Biochemist: A greasy methionine sits beside a glutamine on a short helix of our target, GFA, the glutathione-dependent formaldehyde-activating protein from Devosiaceae. Its sequence is MRQTHHGSCHCGAVSFEADVDLSAESRRCNCTYCAKTRYWKSFVGVDDIRLLAGAESLADYRAPDSLWPPDHIHHHFCKTCGVQLYSRGFLEQMGGWFYALNIAVLDGVSPQDFAKVPITYENGVQDKQMEPPEVTSYL

The binder is a nanobody, numbered sequentially rather than by an antibody scheme, and it starts as QVQLVESGGGLVQPRGSLRLSCAASGFTLGLYSVSWYRQAPGKEREMVSTIYFLGNKTNYSDSVKGRFTISRDNAKNTVYLHMNSLKPEDTAVYYCNAFNLYGNPWGQGTQVTVSS

Co-folded model of the target and the binder:
């Protein structure tokens, strides 16, 4: 069921609300950015994330090795504590702008409820994206 | 292996209805935008309808607006095309295509024939 959740970075400087269905699909990817950040993401629409505080504390990072066209993916993390919060992306094929939400930063979700979230593992290796990843246990 | 399989085609009378299904295996269809295309004999393949990645955004060609509805059931890993008020001009092979940054698989097609 789609619900509104509070999310925040570790130090509390950034907080937001997100509308997400945690029983729906989530993603982990073996691309270098996602592997290094331990990014556990769900995709939501542009109106599904609402920043409550800390706009000045959000970084805007574009990975130089991204397979996305230039300026089409923006990763936002807290400048103070480094926690990845969400990413804003654009592809015409996805209907325009959308968010990838790091569901690990949602507050008030029990470990038992996190354990129920379905995870699909994506292959982010160039020219192998339609293949399942060979190894997922570290993701 | 990545596969899309269309089904639900057949012979139908004018003003009739059909529901086409596009079922995916080997990948999660809900993370793809999905389009239906059709190709009538001697004609080029044309886009019919698209349901975008997030599921709430859809697009229709002018020739099918108001008559066709595209929908998605992620639990069944399937996209549907509900076709109402069918016309002989809708006769074609209907193809399902999934696409995102990483892939663009096609199905083999299902025949829809609207009797004249």

Structural biologist: Every structure and binding change I describe is a computational prediction, not an observation. Each candidate is compared with the parent sequence, meaning the best design so far.

Biochemist: In the binder's CDR2, Y52 lies against the target's Q93, M94 and G95. What happens to binding with Y52→N?

Structural biologist: Predicted binding decreases, and the complex cannot be placed reliably. A small amide probably cannot cover that helix as the broad ring does.

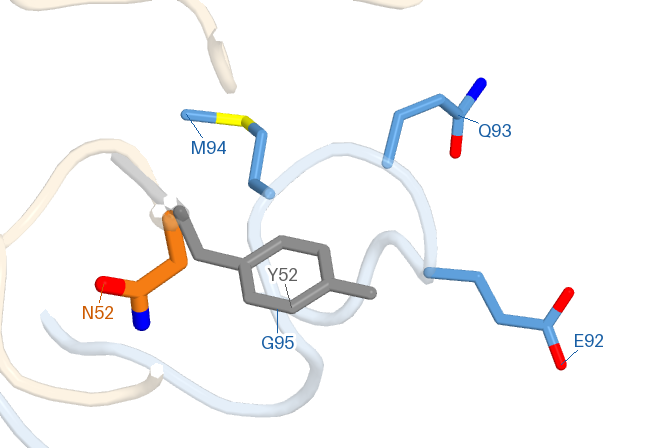
Y52→N beside target Q93, M94 and G95, with the old side chain gray, the new one orange and target residues blue. In every panel, a dashed line is a polar contact in that particular model; the text goes by what most predictions agree on, which may be fewer bonds.

Biochemist: Y32 in CDR1 touches target M130, while L101 in CDR3 meets target W68 and L91. Does Y32→F/L101→V bind less or more avidly?

Structural biologist: About equally, by prediction, so the parent sequence stays. F32 still reaches M130, and the shorter valine keeps W68 but loses L91. The hydroxyl and the L91 contact seem dispensable here, unless the changes offset each other.

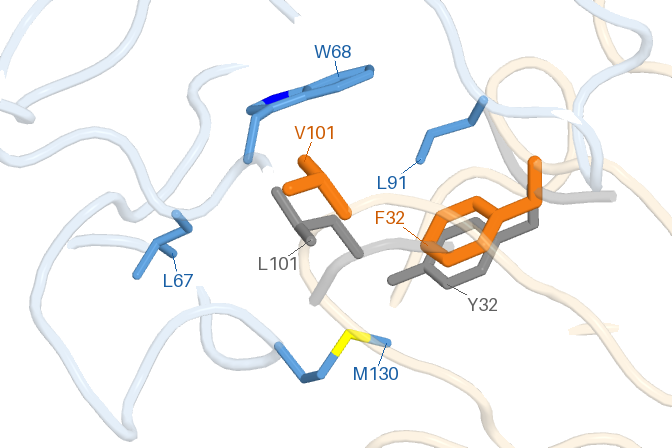
Y32→F/L101→V near target W68, L91 and M130.

Biochemist: S33 in CDR1 hydrogen-bonds to the backbone of target Q93, and G103 in CDR3 grazes target M130. Does S33→N/G103→R make a better binder?

Structural biologist: No, a worse one in the model, with no dependable arrangement. Both side chains grow, so crowding is plausible, but I cannot blame either alone.

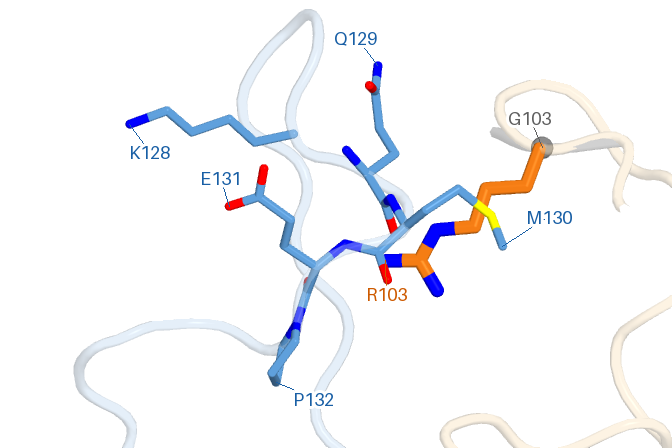
G103→R, laid onto the earlier pose, near target Q129, M130 and E131.

Biochemist: G30 in CDR1 has no lasting contact with the target. Does G30→S help the binder stick?

Structural biologist: Yes, it improves predicted binding, and this becomes the parent sequence. S30 hydrogen-bonds to target E25, and its backbone bonds to target R27. A hydroxyl suits the carboxylate, and replacing glycine may also steady the loop.

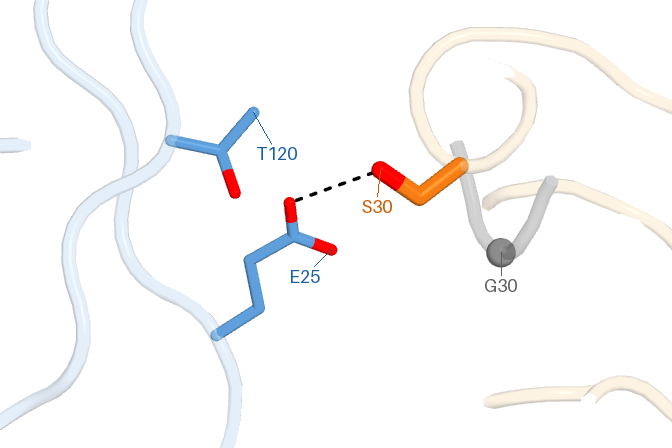
G30→S near target E25 and T120.

Biochemist: In CDR1, the binder's F27 rests on target M130, L31 meets target R27, T120 and E122, and S33 now brushes target Q93 and M94. Does F27→W/L31→S/S33→E retain less affinity?

Structural biologist: Yes, much less is predicted, and the pose is uncertain. A larger ring, lost leucine packing or a charge pressed against the helix could each contribute.

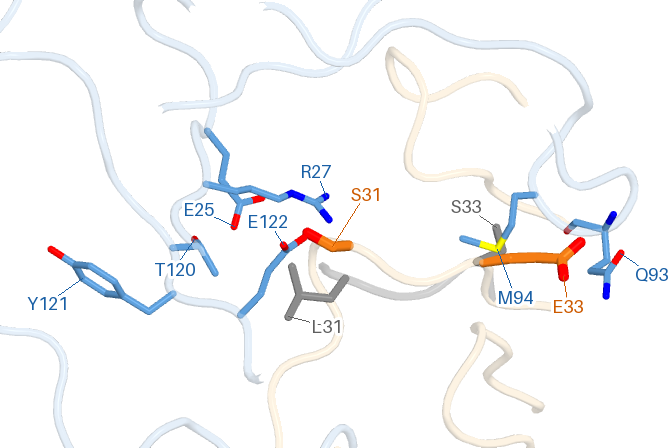
L31→S/S33→E, laid onto the earlier pose, near target R27, Q93, M94 and E122.

Biochemist: F99 in CDR3 leans on target Q93. What does F99→L do?

Structural biologist: Computed binding drops sharply, leaving no trustworthy pose. Leucine is still hydrophobic, so the ring's size or flat face probably matters, either against the glutamine or in supporting the binder's own loop.

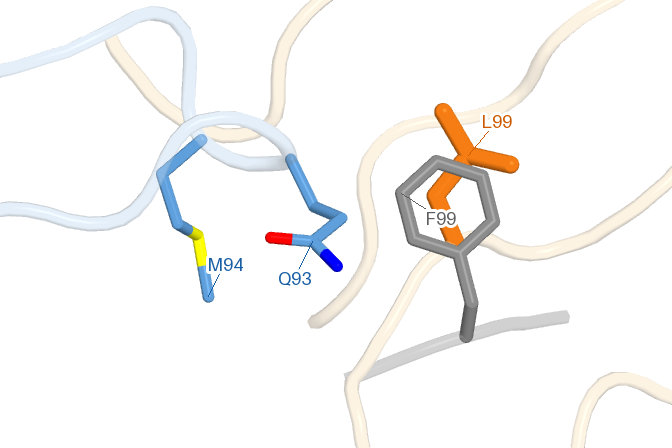
F99→L beside target Q93 and M94.

Biochemist: L31 contacts target R27, T120 and E122, and Y52 covers target Q93 through G95. Is L31→D/Y52→Q less or more avid?

Structural biologist: Far less avid, the model says, and it settles on no clear complex. Aspartate might be repelled by E122, and losing the ring at 52 already hurt with asparagine, but their shares cannot be separated.

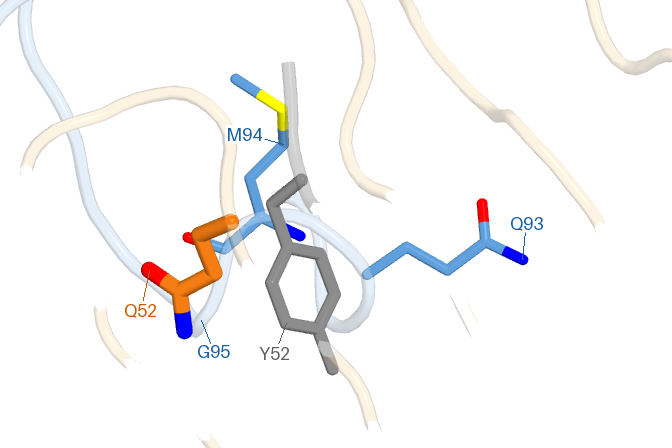
Y52→Q beside target Q93, M94 and G95.

Biochemist: L29 in CDR1 makes no consistent target contact, and Y32 sits against target M130. Is L29→S/Y32→F a better binder?

Structural biologist: Yes, far better by prediction, and it is the new parent sequence. The pose shifts: F32 now nestles against target R27, F43 and M94, while S29 skims target E25, R27 and T120. The S30 backbone gains a bond to E25, and the binder's Y102 settles on target E122. The binder's V2 and F27 leave M130, and L31 leaves R27.

Phenylalanine suits that largely hydrophobic patch, which includes the arginine's long stem. Yet Y32→F brought no gain alongside L101→V, so it may need the serines nearby. Neither change earns the credit alone.

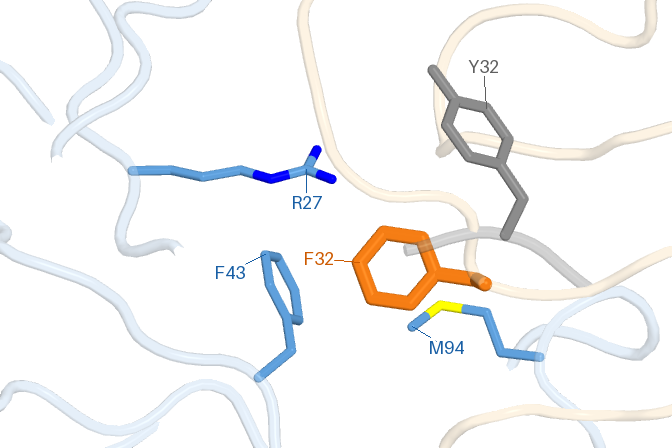
Y32→F, with the old binder laid onto the new pose, beside target R27, F43 and M94.

Biochemist: L31 now has no regular contact with the target. Does L31→I improve sticking?

Structural biologist: No, it makes predicted binding worse. Isoleucine also stays clear of the target, but neighboring S30 loses a hydrogen bond to target E25. Perhaps branching near the backbone nudges the loop in this sequence.

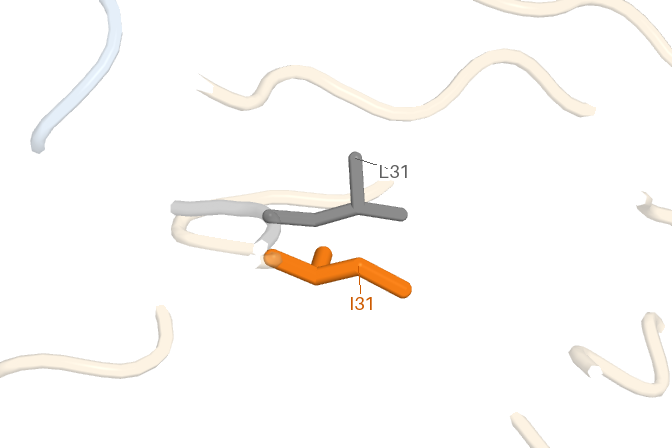
L31→I, with no target residue close enough to draw.

Biochemist: S30 bonds to target E25 and R27, F32 fills the patch at target R27, F43 and M94, and N100 in CDR3 just reaches R27. Does S30→T/F32→E/N100→Q retain less affinity?

Structural biologist: Yes, far less in the calculation, with no reliable placement. I suspect the carboxylate replacing a ring beside F43 and M94, though the other changes may contribute.

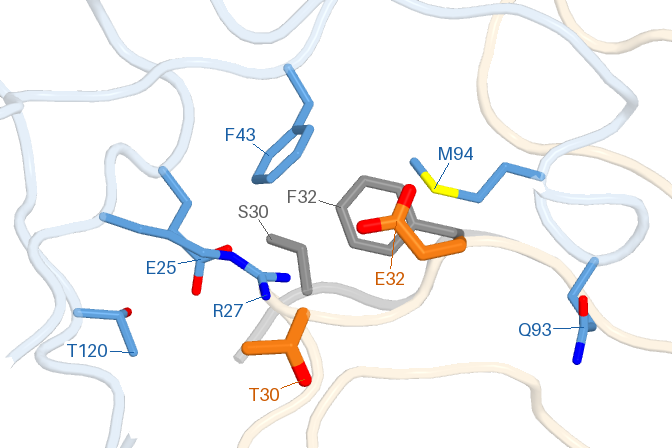
S30→T/F32→E, laid onto the earlier pose, near target E25, R27, F43 and M94.

Biochemist: L54 in CDR2 touches target F43 and V44. Y102 in CDR3 hydrogen-bonds to target E122 and lies against it, Q129 and M130. What follows from L54→W/Y102→T?

Structural biologist: Expected binding falls steeply, and the arrangement is unresolved. Tryptophan may be too bulky for the leucine's spot, and threonine is probably too short to reach E122.

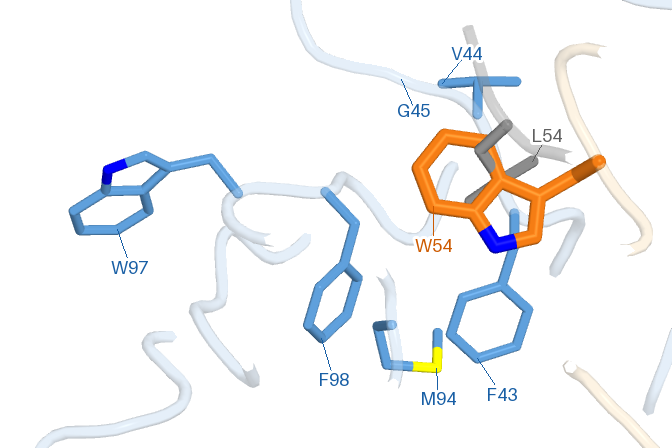
L54→W near target F43, V44 and F98.

Biochemist: S29 skims target E25, R27 and T120, S30 bonds to E25 and R27, and S33 bonds to the target's Q93 backbone. Is S29→G/S30→H/S33→K less or more avid?

Structural biologist: Less avid, as modelled. G29 loses touch with the target, H30 lies on E25 and bonds to its backbone, and K33 bonds to Q93. L54 gains target F98 and the binder's N104 bonds to Q93, but Y102 no longer lies against E122. The new contacts apparently do not make up for the serines' close fit, including the bond from 30 to R27.

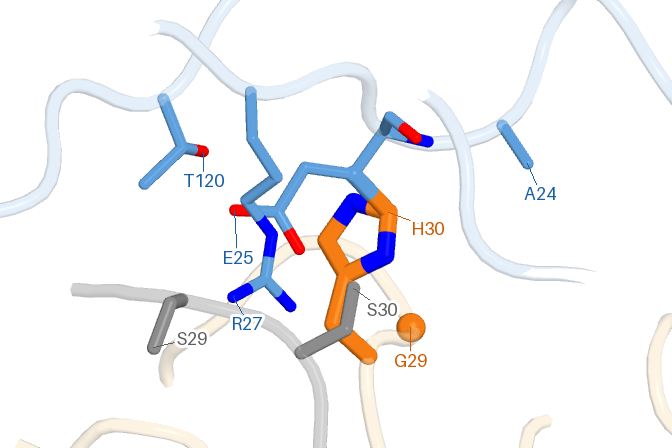
S29→G/S30→H near target E25, R27 and T120.

Biochemist: With F32 against target R27, F43 and M94, and S33 bonded to the Q93 backbone, does F32→V/S33→T make a better binder?

Structural biologist: No, a much worse one by prediction. T33 keeps the bond and adds packing on Q93, but V32 falls out of contact, and S30 loses its backbone bond to R27. The binder's F53 moves onto F43 and M94, and L101 onto M94, without rescuing it. The missing ring is the likelier cause.

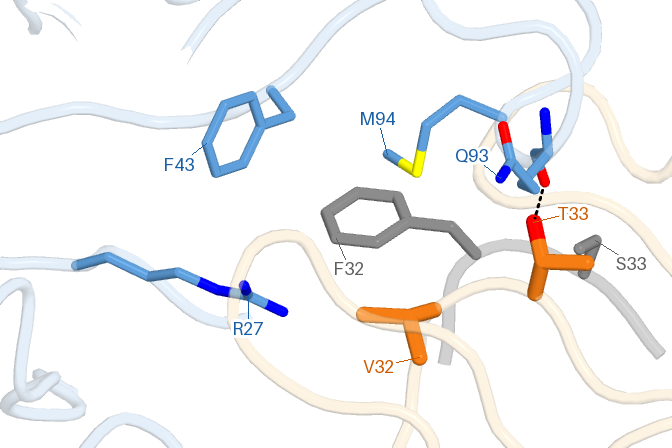
F32→V/S33→T beside target R27, F43, Q93 and M94.

Biochemist: G103 only grazes target M130. Does G103→P make the binder stick better?

Structural biologist: No, computed binding gets worse, although proline rests on M130 and S30 adds packing on target E25. Those contacts don't explain the loss.

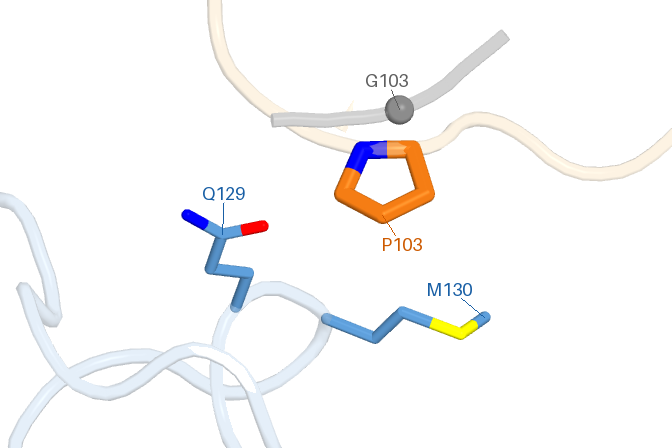
G103→P beside target Q129 and M130.

Biochemist: Neither L31 nor G55, in CDR2, holds a target contact, and G103 brushes target M130. Does L31→I/G55→A/G103→P retain less affinity?

Structural biologist: No, it is predicted to hold more, and all three changes enter the parent sequence. A55 and the binder's K57 now press on target G95, I31 and P103 make no lasting contact, and L101 leaves target W68. A methyl could fit well against a glycine, which has no side chain in the way. Since the other two changes each hurt alone, alanine is a tempting explanation, but it never appears by itself and the combination may matter.

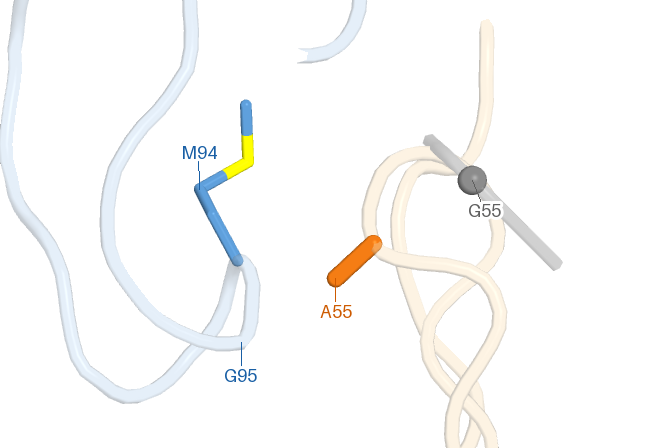
G55→A beside target M94 and G95.

Biochemist: F32 occupies the patch at target R27, F43 and M94, S33 bonds to the Q93 backbone, and Y102 bonds to target E122 while touching Q129. What happens with F32→H/S33→R/Y102→F?

Structural biologist: Predicted binding decreases greatly, and no pose is convincing. Phenylalanine lacks the hydroxyl for E122, histidine is more polar than the ring it replaces, and arginine may crowd the helix. Any of these could be responsible.

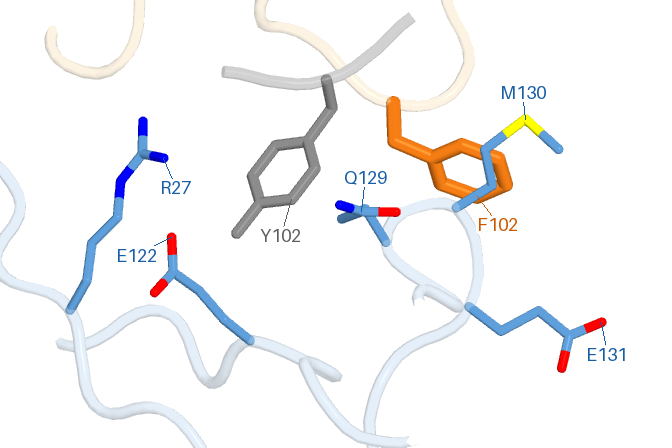
Y102→F, laid onto the earlier pose, near target R27, E122 and Q129.

Biochemist: Y52 still covers target Q93 through G95, and Y102 meets target E122 and Q129. Is Y52→I/Y102→H less or more avid?

Structural biologist: Much less avid in the prediction, with the geometry left in doubt. Isoleucine lacks the flat ring and histidine has a shorter reach toward E122, though neither effect is isolated.

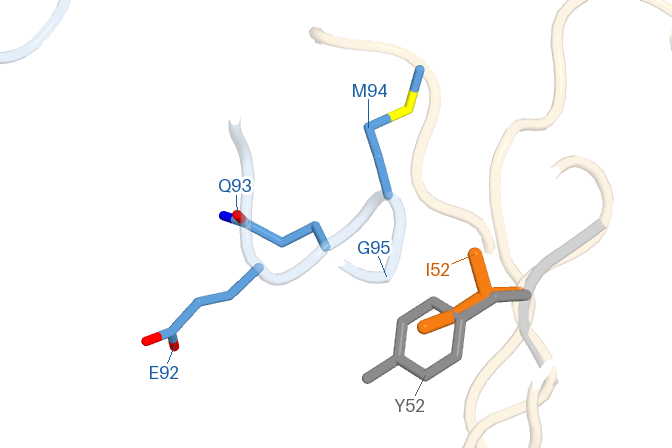
Y52→I, laid onto the earlier pose, beside target Q93, M94 and G95.

Biochemist: Which design comes out best overall?

Structural biologist: The one carrying L29→S/G30→S/L31→I/Y32→F/G55→A/G103→P. It is predicted to bind far better than the start, with moderate confidence in its interface. Its sequence is QVQLVESGGGLVQPRGSLRLSCAASGFTSSIFSVSWYRQAPGKEREMVSTIYFLANKTNYSDSVKGRFTISRDNAKNTVYLHMNSLKPEDTAVYYCNAFNLYPNPWGQGTQVTVSS

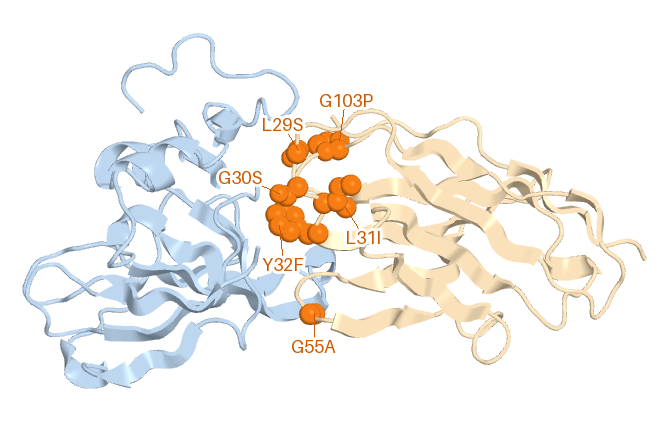
The final complex, with the target pale blue, the binder pale orange and side chains that differ from the start as orange spheres.

Biochemist: So what does this target want from a binder?

Structural biologist: The predictions favor aromatic rings around the target's M94: Y52 along Q93 to G95, F99 against L91, Q93 and M94, and F32 between R27, F43 and M94. Single changes support Y52 and F99, while the case for F32 rests on combinations. Leucines at binder positions 54 and 101 add hydrophobic contact with target F43.

At the polar edge, they favor small hydrogen-bonding residues, with S29 and S30 engaging target E25 and R27, helped by the backbone of the binder's N100. On the binder, S33 bonds to the Q93 backbone, A55 and K57 meet G95, and Y102 reaches E122.

Avoid shrinking the rings or making them polar. Candidates that enlarge S33 or replace Y102 all fare worse in the predictions, though always with other changes present. And judge loop changes in context, since I31 and P103 each lose alone yet belong to the best predicted design.